The target is dihydroneopterin aldolase from Spirochaetaceae.

Target sequence: MRGTTGFRDQEVSCIIGVRPAERQAEQPLVVDLAMEYDFSRAAARDDLADAVDYSAVARLVADHLRESRYGLLEAAAVGVASLITTSYPVVRRVIVELRKPRAMSGSAVSYVRFDTAQE

Starting nanobody, numbered sequentially along the chain: QVQLQESGGGLVQAGGSLRLSCAASGRISSTYPMGWFRQAPGKEREFVAAITYSPGGAKYVDSVKGRFTISRDNSKNTVYLEMNSLKPEDTAVYYCGAPRRPPFDIGGVEDYDYWGQGTQVTVSS

Predicted complex (target, then binder):
């Protein structure tokens, strides 16, 4: 019984980017995360202990991004995905999208999307 | 700037137990895995056990499953390896390792960038 849980629009203020100004000041980084796992135990027992706690994952992701100070969005997305898959082995697939709303002039938003199911 | 210090090695008879500790200092993220590796004379460093941030996120080499237990105390920035039912083939220098970036395989020796000096474990028959 495979299902997906996660969150959208998590904003993390962190160091992200390779330009000198980006290394000196935090900027918003917006996270969407989807995690696929077998819902059978959670659905049968209605107990948080049997589910992936997406609120706990959101805190872990935020801490990781703040502490790691990534340069590239690609590195950050892959780092978040690897962190989740190794920390929650029940999770079979992770999809991460990271957006930098202030990285480009005008209304454009730079982003990366990484899916652990793609090879 | 990251420093790892192993302790707790020694000489023990087969069937005995030891507890290794690894204290980490410097800029090491609590969200990153940490691992134990070992190297016997003339051999390459091999994976023993690793632990992620999340409880229950532990991985072991098959030869130590059921005998070794890895644990982590984030408040002390310390990782432990409890080794029970020790065998002569467990004799090696045991190293604590930490990666610079989160790997997809927490047991991959090539993904670890920071190392301690090692602690000798000798198991006599």
């Amino acid at each position: 019984m495979r299902g997906t849980t996660g969150f959208r629009d998590q904003e993390v203020s962190c160091i992200i980017g390779v330009r000198p100004a980006e290394r000196q000041a935090e900027q918003p980084l917006v996270v969407d995360l989807a995690m696929e796992y077998d819902f059978s135990r959670a659905a049968a027992r209605d107990d948080l202990a049997d589910a992936v706690d997406y609120s706990a994952v959101a805190r872990l992701v935020a801490d990781h991004l703040r502490e790691s100070r990534y340069g590239l969005l690609e590195a950050a997305a892959v780092g978040v995905a690897s962190l989740i898959t190794t920390s929650y082995p029940v999770v079979r697939r992770v999809i991460v999208e990271l957006r930098k709303p202030r990285a480009m002039s005008g209304s454009a938003v730079s982003y990366v999307r990484f899916d652990t199911a793609q090879e | 700037q990251v420093q790892l210090q192993e302790s707790g090695g020694g000489l023990v008879q087969a069937g005995g137990s030891l507890r290794l500790s690894c204290a980490a200092s410097g800029r090491i993220s609590s969200t990153y895995p940490m691992g134990w590796f070992r190297q016997a004379p003339g051999k390459e460093r091999e994976f023993v056990a690793a632990i992620t941030y999340s409880p229950g996120g532990a991985k072991y080499v098959d030869s130590v499953k059921g005998r070794f237990t890895i644990s982590r105390d984030n408040s002390k920035n310390t990782v432990y390896l409890e080794m029970n039912s020790l065998k002569p083939e467990d004799t090696a220098v045991y190293y604590c390792g930490a990666p610079r970036r989160p790997p997809f395989d927490i047991g991959g020796v090539e993904d670890y960038d920071y190392w301690g000096q090692g602690t000798q474990v000798t198991v006599s028959s």

All structures and binding outcomes here were computed, and none was measured.

## Candidate 1: positions 52 and 54

The nanobody with T to S at position 52 and S to T at position 54 probably bound much more strongly. In CDR2, T52 had only rested against target T86 and S87, whereas S52 also hydrogen-bonded to both. T54 kept a hydrogen bond to the target's S87 backbone and added contact with Y88, while the backbone of binder Y53 gained a bond to S87. This richer network may explain the gain, and the candidate became the reference.

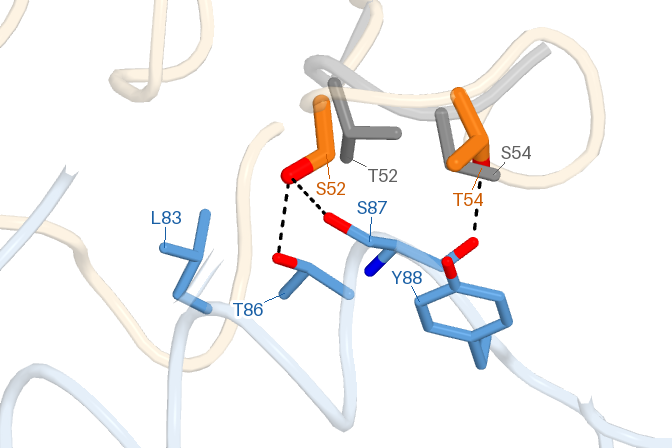
T to S at position 52 and S to T at position 54 near target T86, S87 and Y88, with old side chains gray, new ones orange and target residues blue. Only one of the repeated predictions is pictured each time, with dashes for its possible hydrogen bonds; the text counts only contacts that most of the models share.

## Candidate 2: positions 54 and 104

Taken together, T to S at position 54 and F to L at position 104 appeared to strongly disfavor predicted binding. In CDR3, F104 had nestled against target V78, A81, S82, F114 and T116. Leucine may be too small for that largely nonpolar patch, but no reliable complex emerged to check.

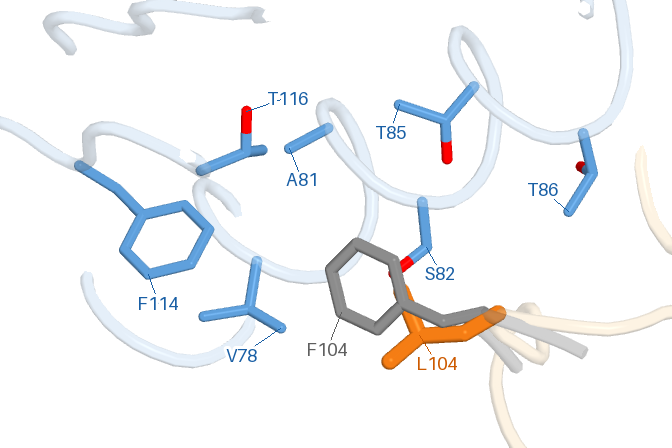
F to L at position 104 near target V78, A81 and F114.

## Candidate 3: positions 52 and 54

With S to Q at position 52 and T to L at position 54, predicted affinity went down sharply, and the binder could not be placed with confidence. Glutamine may be too long to reproduce serine's bonds to target T86 and S87, and leucine has no hydroxyl to offer.

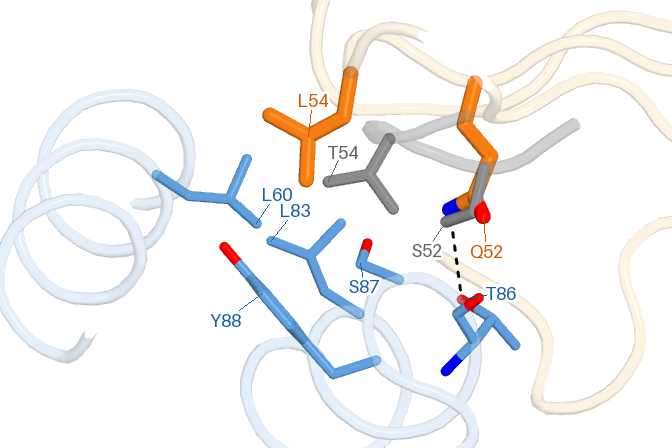
S to Q at position 52 and T to L at position 54 near target T86, S87 and Y88.

## Candidate 4: positions 31 and 106

Introducing T to L at position 31 and I to Y at position 106 gave a steep decline in predicted binding. Binder T31 had touched target L60, D63 and H64, hydrogen-bonding to the histidine, while binder I106 lay against target T86. The new arrangement was uncertain, so a lost bond and crowding are only possible causes.

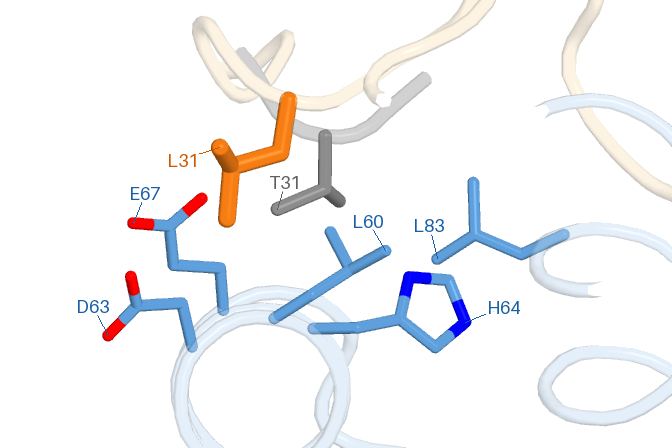
T to L at position 31, overlaid on the reference's pose, near target L60, D63 and H64.

## Candidate 5: positions 52 and 57

For S to W at position 52 and G to L at position 57, the computed result was a large loss relative to the reference, with no dependable structure. Binder S52 had bonded to target T86 and S87, which binder G57 only grazed. There may be little room for bulky groups here.

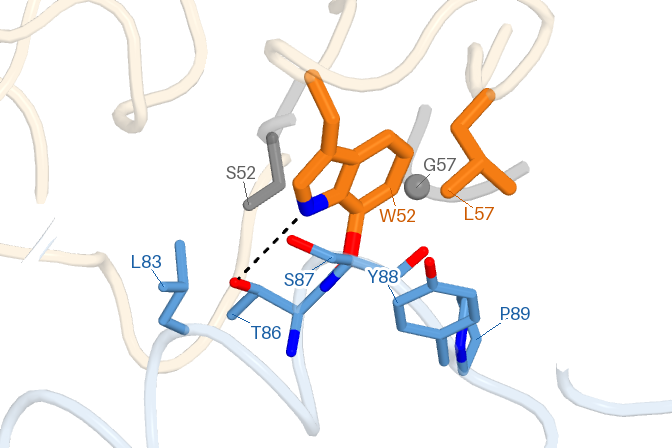
S to W at position 52 and G to L at position 57 near target T86, S87 and P89.

## Candidate 6: positions 109 and 111

The complex bearing V to L at position 109 and D to N at position 111 was predicted to be tighter. The mutations enlarged a nonpolar side chain and removed a negative charge in CDR3. Neither position touched the target consistently before or after, so contacts do not explain the gain. This became the reference.

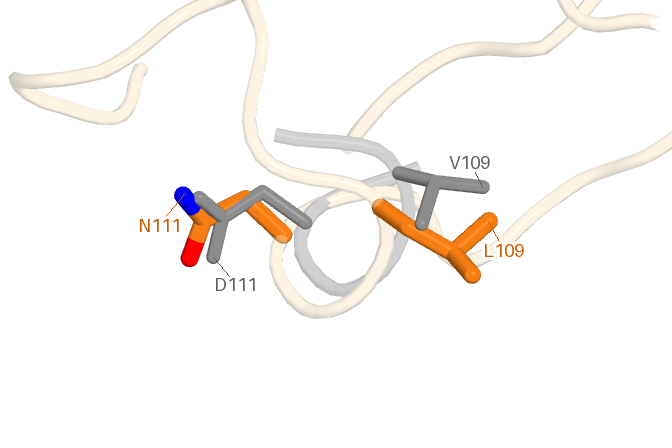
V to L at position 109 and D to N at position 111, with no target residue close enough to draw.

## Candidate 7: positions 32 and 55

The variant with Y to M at position 32 and P to E at position 55 was expected to bind more strongly. Binder Y32 had touched target H64 and hydrogen-bonded to S68, yet neither new residue made a lasting contact.

The gains lay elsewhere. Binder S30 bonded to target E67, and binder P33 and P102 met target L83, although binder S29 lost its packing against E67. The loops may have settled into a better fit. Both mutations joined the reference.

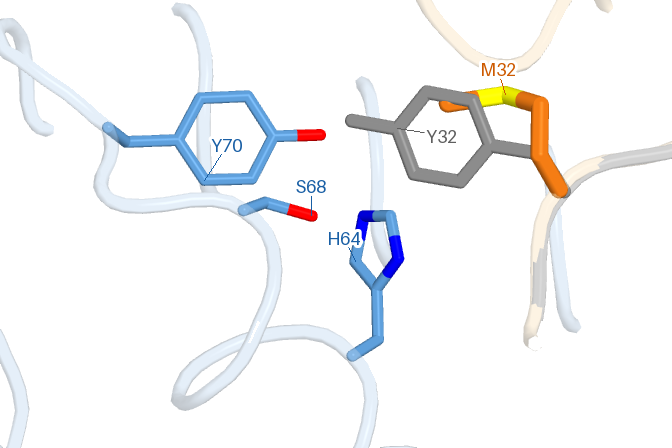
Y to M at position 32 near target H64, S68 and Y70.

## Candidate 8: positions 52 and 54

As a pair, S to T at position 52 and T to S at position 54 appeared to strongly disfavor modelled binding. This reversed the first candidate's mutations. T52 still touched target T86 and S87 but bonded to neither, and binder Y53 lost its bond to S87. Binder P33 also left target L83. Which position carries the extra methyl group seems to matter to the whole network.

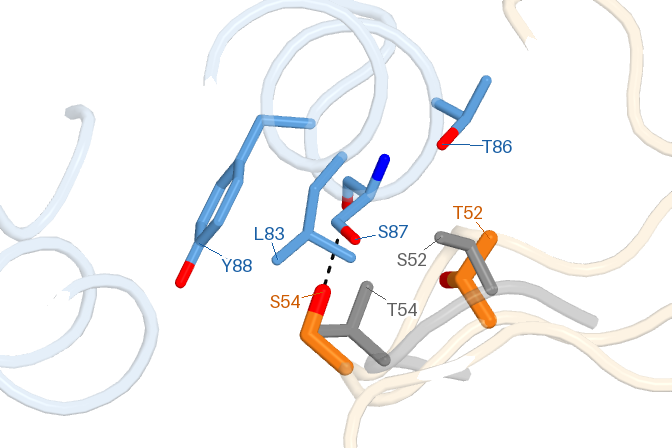
S to T at position 52 and T to S at position 54 near target T86 and S87.

## Candidate 9: positions 57 and 101

With G to R at position 57 and R to V at position 101, predicted affinity fell a long way. R57 reached target S87 and P89 and bonded to the S87 backbone. However, V101 lost arginine's contact with target Y70, binder S52 let go of target T86, and binder P33 left target L83. The new contacts apparently could not repay those losses.

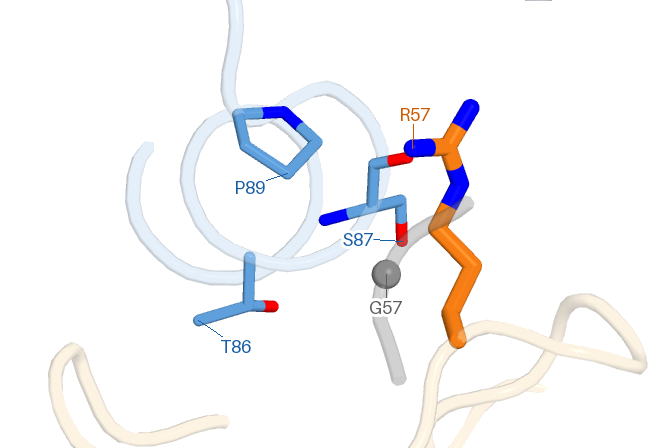
G to R at position 57 near target T86, S87 and P89.

## Candidate 10: positions 30 and 33

Introducing S to Y at position 30 and P to Y at position 33 brought a major decline in computed binding, and no trustworthy complex. In CDR1, S30 had hydrogen-bonded to target E67, and P33 had leaned on target L83. Large rings may not fit where these compact residues sat.

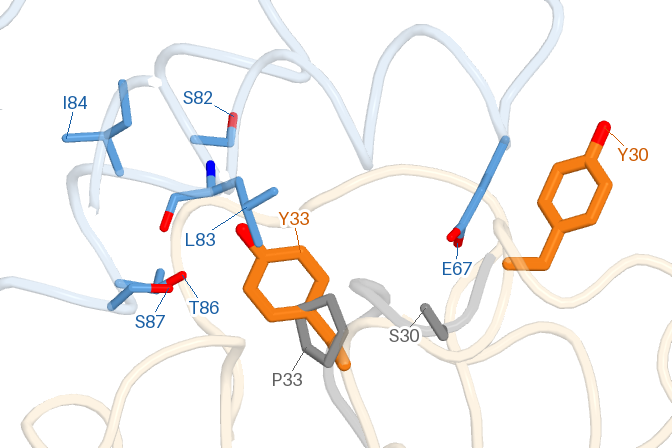
S to Y at position 30 and P to Y at position 33, overlaid on the reference's pose, near target E67 and L83.

## Candidate 11: positions 54 and 104

For T to S at position 54 and F to N at position 104, the predicted result was a heavy loss against the reference. S54 kept its bond to target S87, but small, polar N104 only brushed target S82 and T86. Binder Y53 and P102 also lost their backbone bonds to the target. Vacating phenylalanine's broad patch is a plausible cause, though position 54 may have contributed.

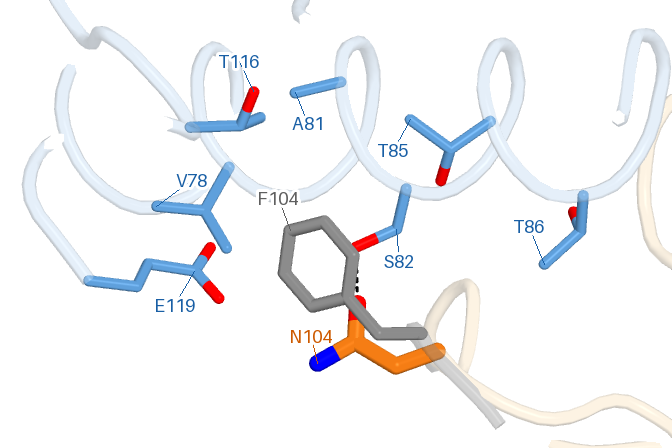
F to N at position 104 near target V78, A81, S82 and T86.

## Candidate 12: positions 33 and 103

The complex bearing P to N at position 33 and P to Y at position 103 was modelled as much looser. N33 lost proline's contact with target L83, while Y103, like the proline before it, merely skimmed target S82 and T86. Proline restricts the backbone, so replacing two may also have slackened the loops.

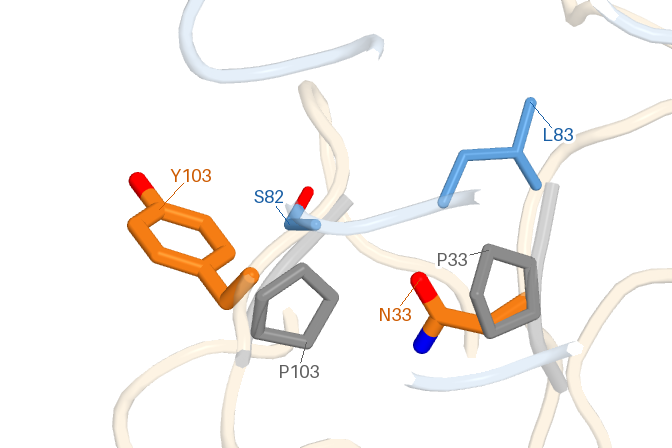
P to N at position 33 and P to Y at position 103 near target S82 and L83.

## Candidate 13: positions 32 and 52

The variant with M to Y at position 32 and S to T at position 52 was predicted to bind far less strongly. Y32 recovered its contacts with target H64 and S68, but binder S30 and P33 lost theirs with target E67 and L83. T52 also lacked serine's bonds to target T86 and S87. Either trade could have been costly.

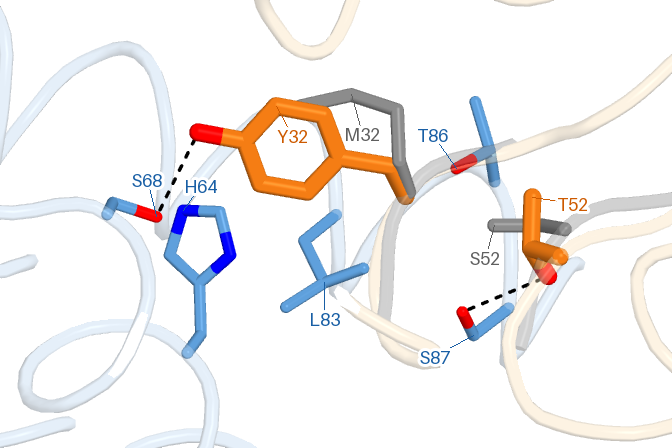
M to Y at position 32 and S to T at position 52 near target H64, S68, T86 and S87.

## Candidate 14: positions 33 and 104

Together, P to I at position 33 and F to Y at position 104 appeared to greatly disfavor predicted binding, leaving the binder's placement unresolved. Tyrosine's hydroxyl may suit the patch around target V78 and F114 poorly, or branched isoleucine may disturb the fit at target L83.

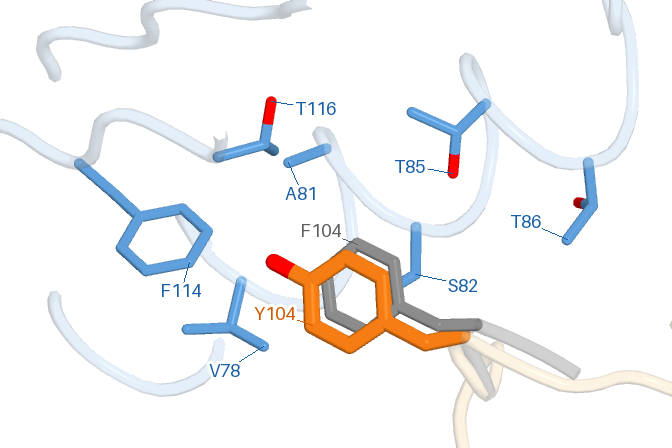
F to Y at position 104 near target V78, A81 and F114.

## Candidate 15: positions 54 and 103

With T to A at position 54 and P to T at position 103, predicted affinity dropped steeply. A54, lacking a hydroxyl, lost the bond to target S87, as did binder Y53. T103 stayed at the fringe of the interface, while binder R101 parted from target Y70. Lost bonds and a more flexible CDR3 could both be responsible.

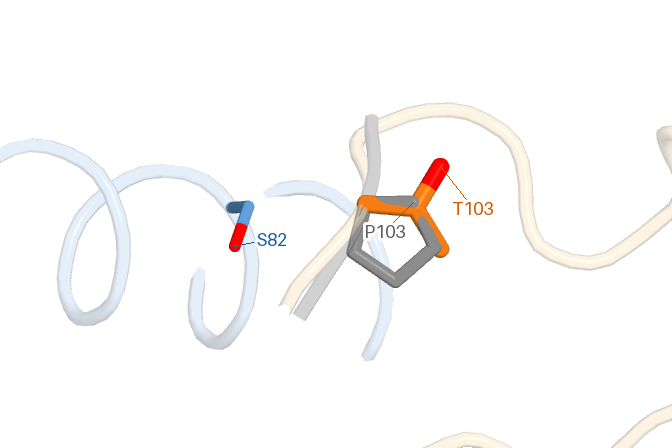
P to T at position 103 near target S82.

## Candidate 16: positions 101 and 104

Introducing R to Y at position 101 and F to L at position 104 produced a decline in predicted binding. Y101 preserved the contact with target Y70, but of phenylalanine's partners L104 kept only target S82, and binder P102 lost its bond to that serine. This suggests that position 104 needs size and shape as well as nonpolar character.

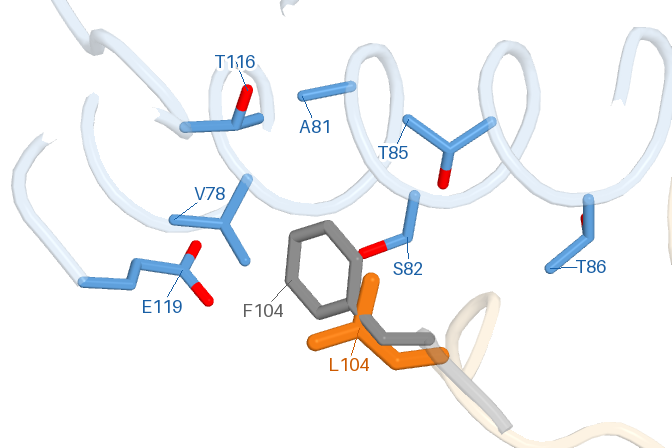
F to L at position 104 near target V78, A81 and S82.

## What the predictions favor

Candidate 7 was the best overall, with far better predicted binding than the start. It carried S52 and T54, L109 and N111, and M32 and E55.

Final sequence: QVQLQESGGGLVQAGGSLRLSCAASGRISSTMPMGWFRQAPGKEREFVAAISYTEGGAKYVDSVKGRFTISRDNSKNTVYLEMNSLKPEDTAVYYCGAPRRPPFDIGGLENYDYWGQGTQVTVSS

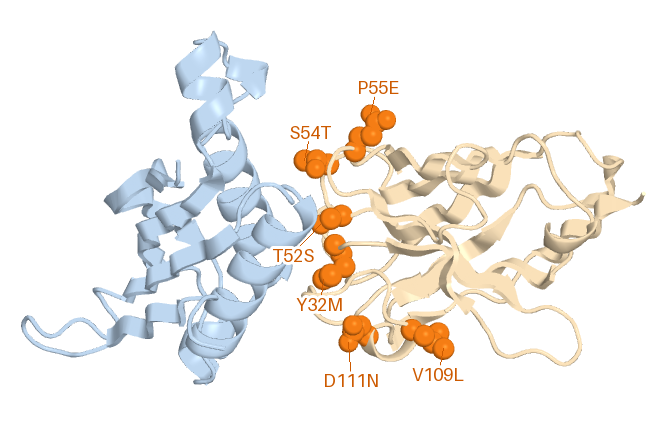
The final complex, with the target pale blue, the binder pale orange and side chains that differ from the start as orange spheres.

Mutations always came in pairs, so preferences at single positions are inferences. In CDR3, the predictions favor phenylalanine at 104, spanning target V78, A81, S82, T85, F114 and T116. Around it, binder R101 meets target Y70, binder P102 bonds to target S82, and binder I106 covers target T86.

In CDR2, they favor small hydroxyl side chains, serine at 52 and threonine at 54, bonding to the helix end at target T86 and S87. In CDR1, they favor compact residues: S29 and S30 at target E67, T31 at target H64, and P33 at target L83. The pairs M32 with E55 and L109 with N111 helped without lasting contacts of their own.

The predictions argue against bulk at 30, 31, 52 and 57, replacing the prolines at 33 and 103, and a smaller or more polar residue at 104.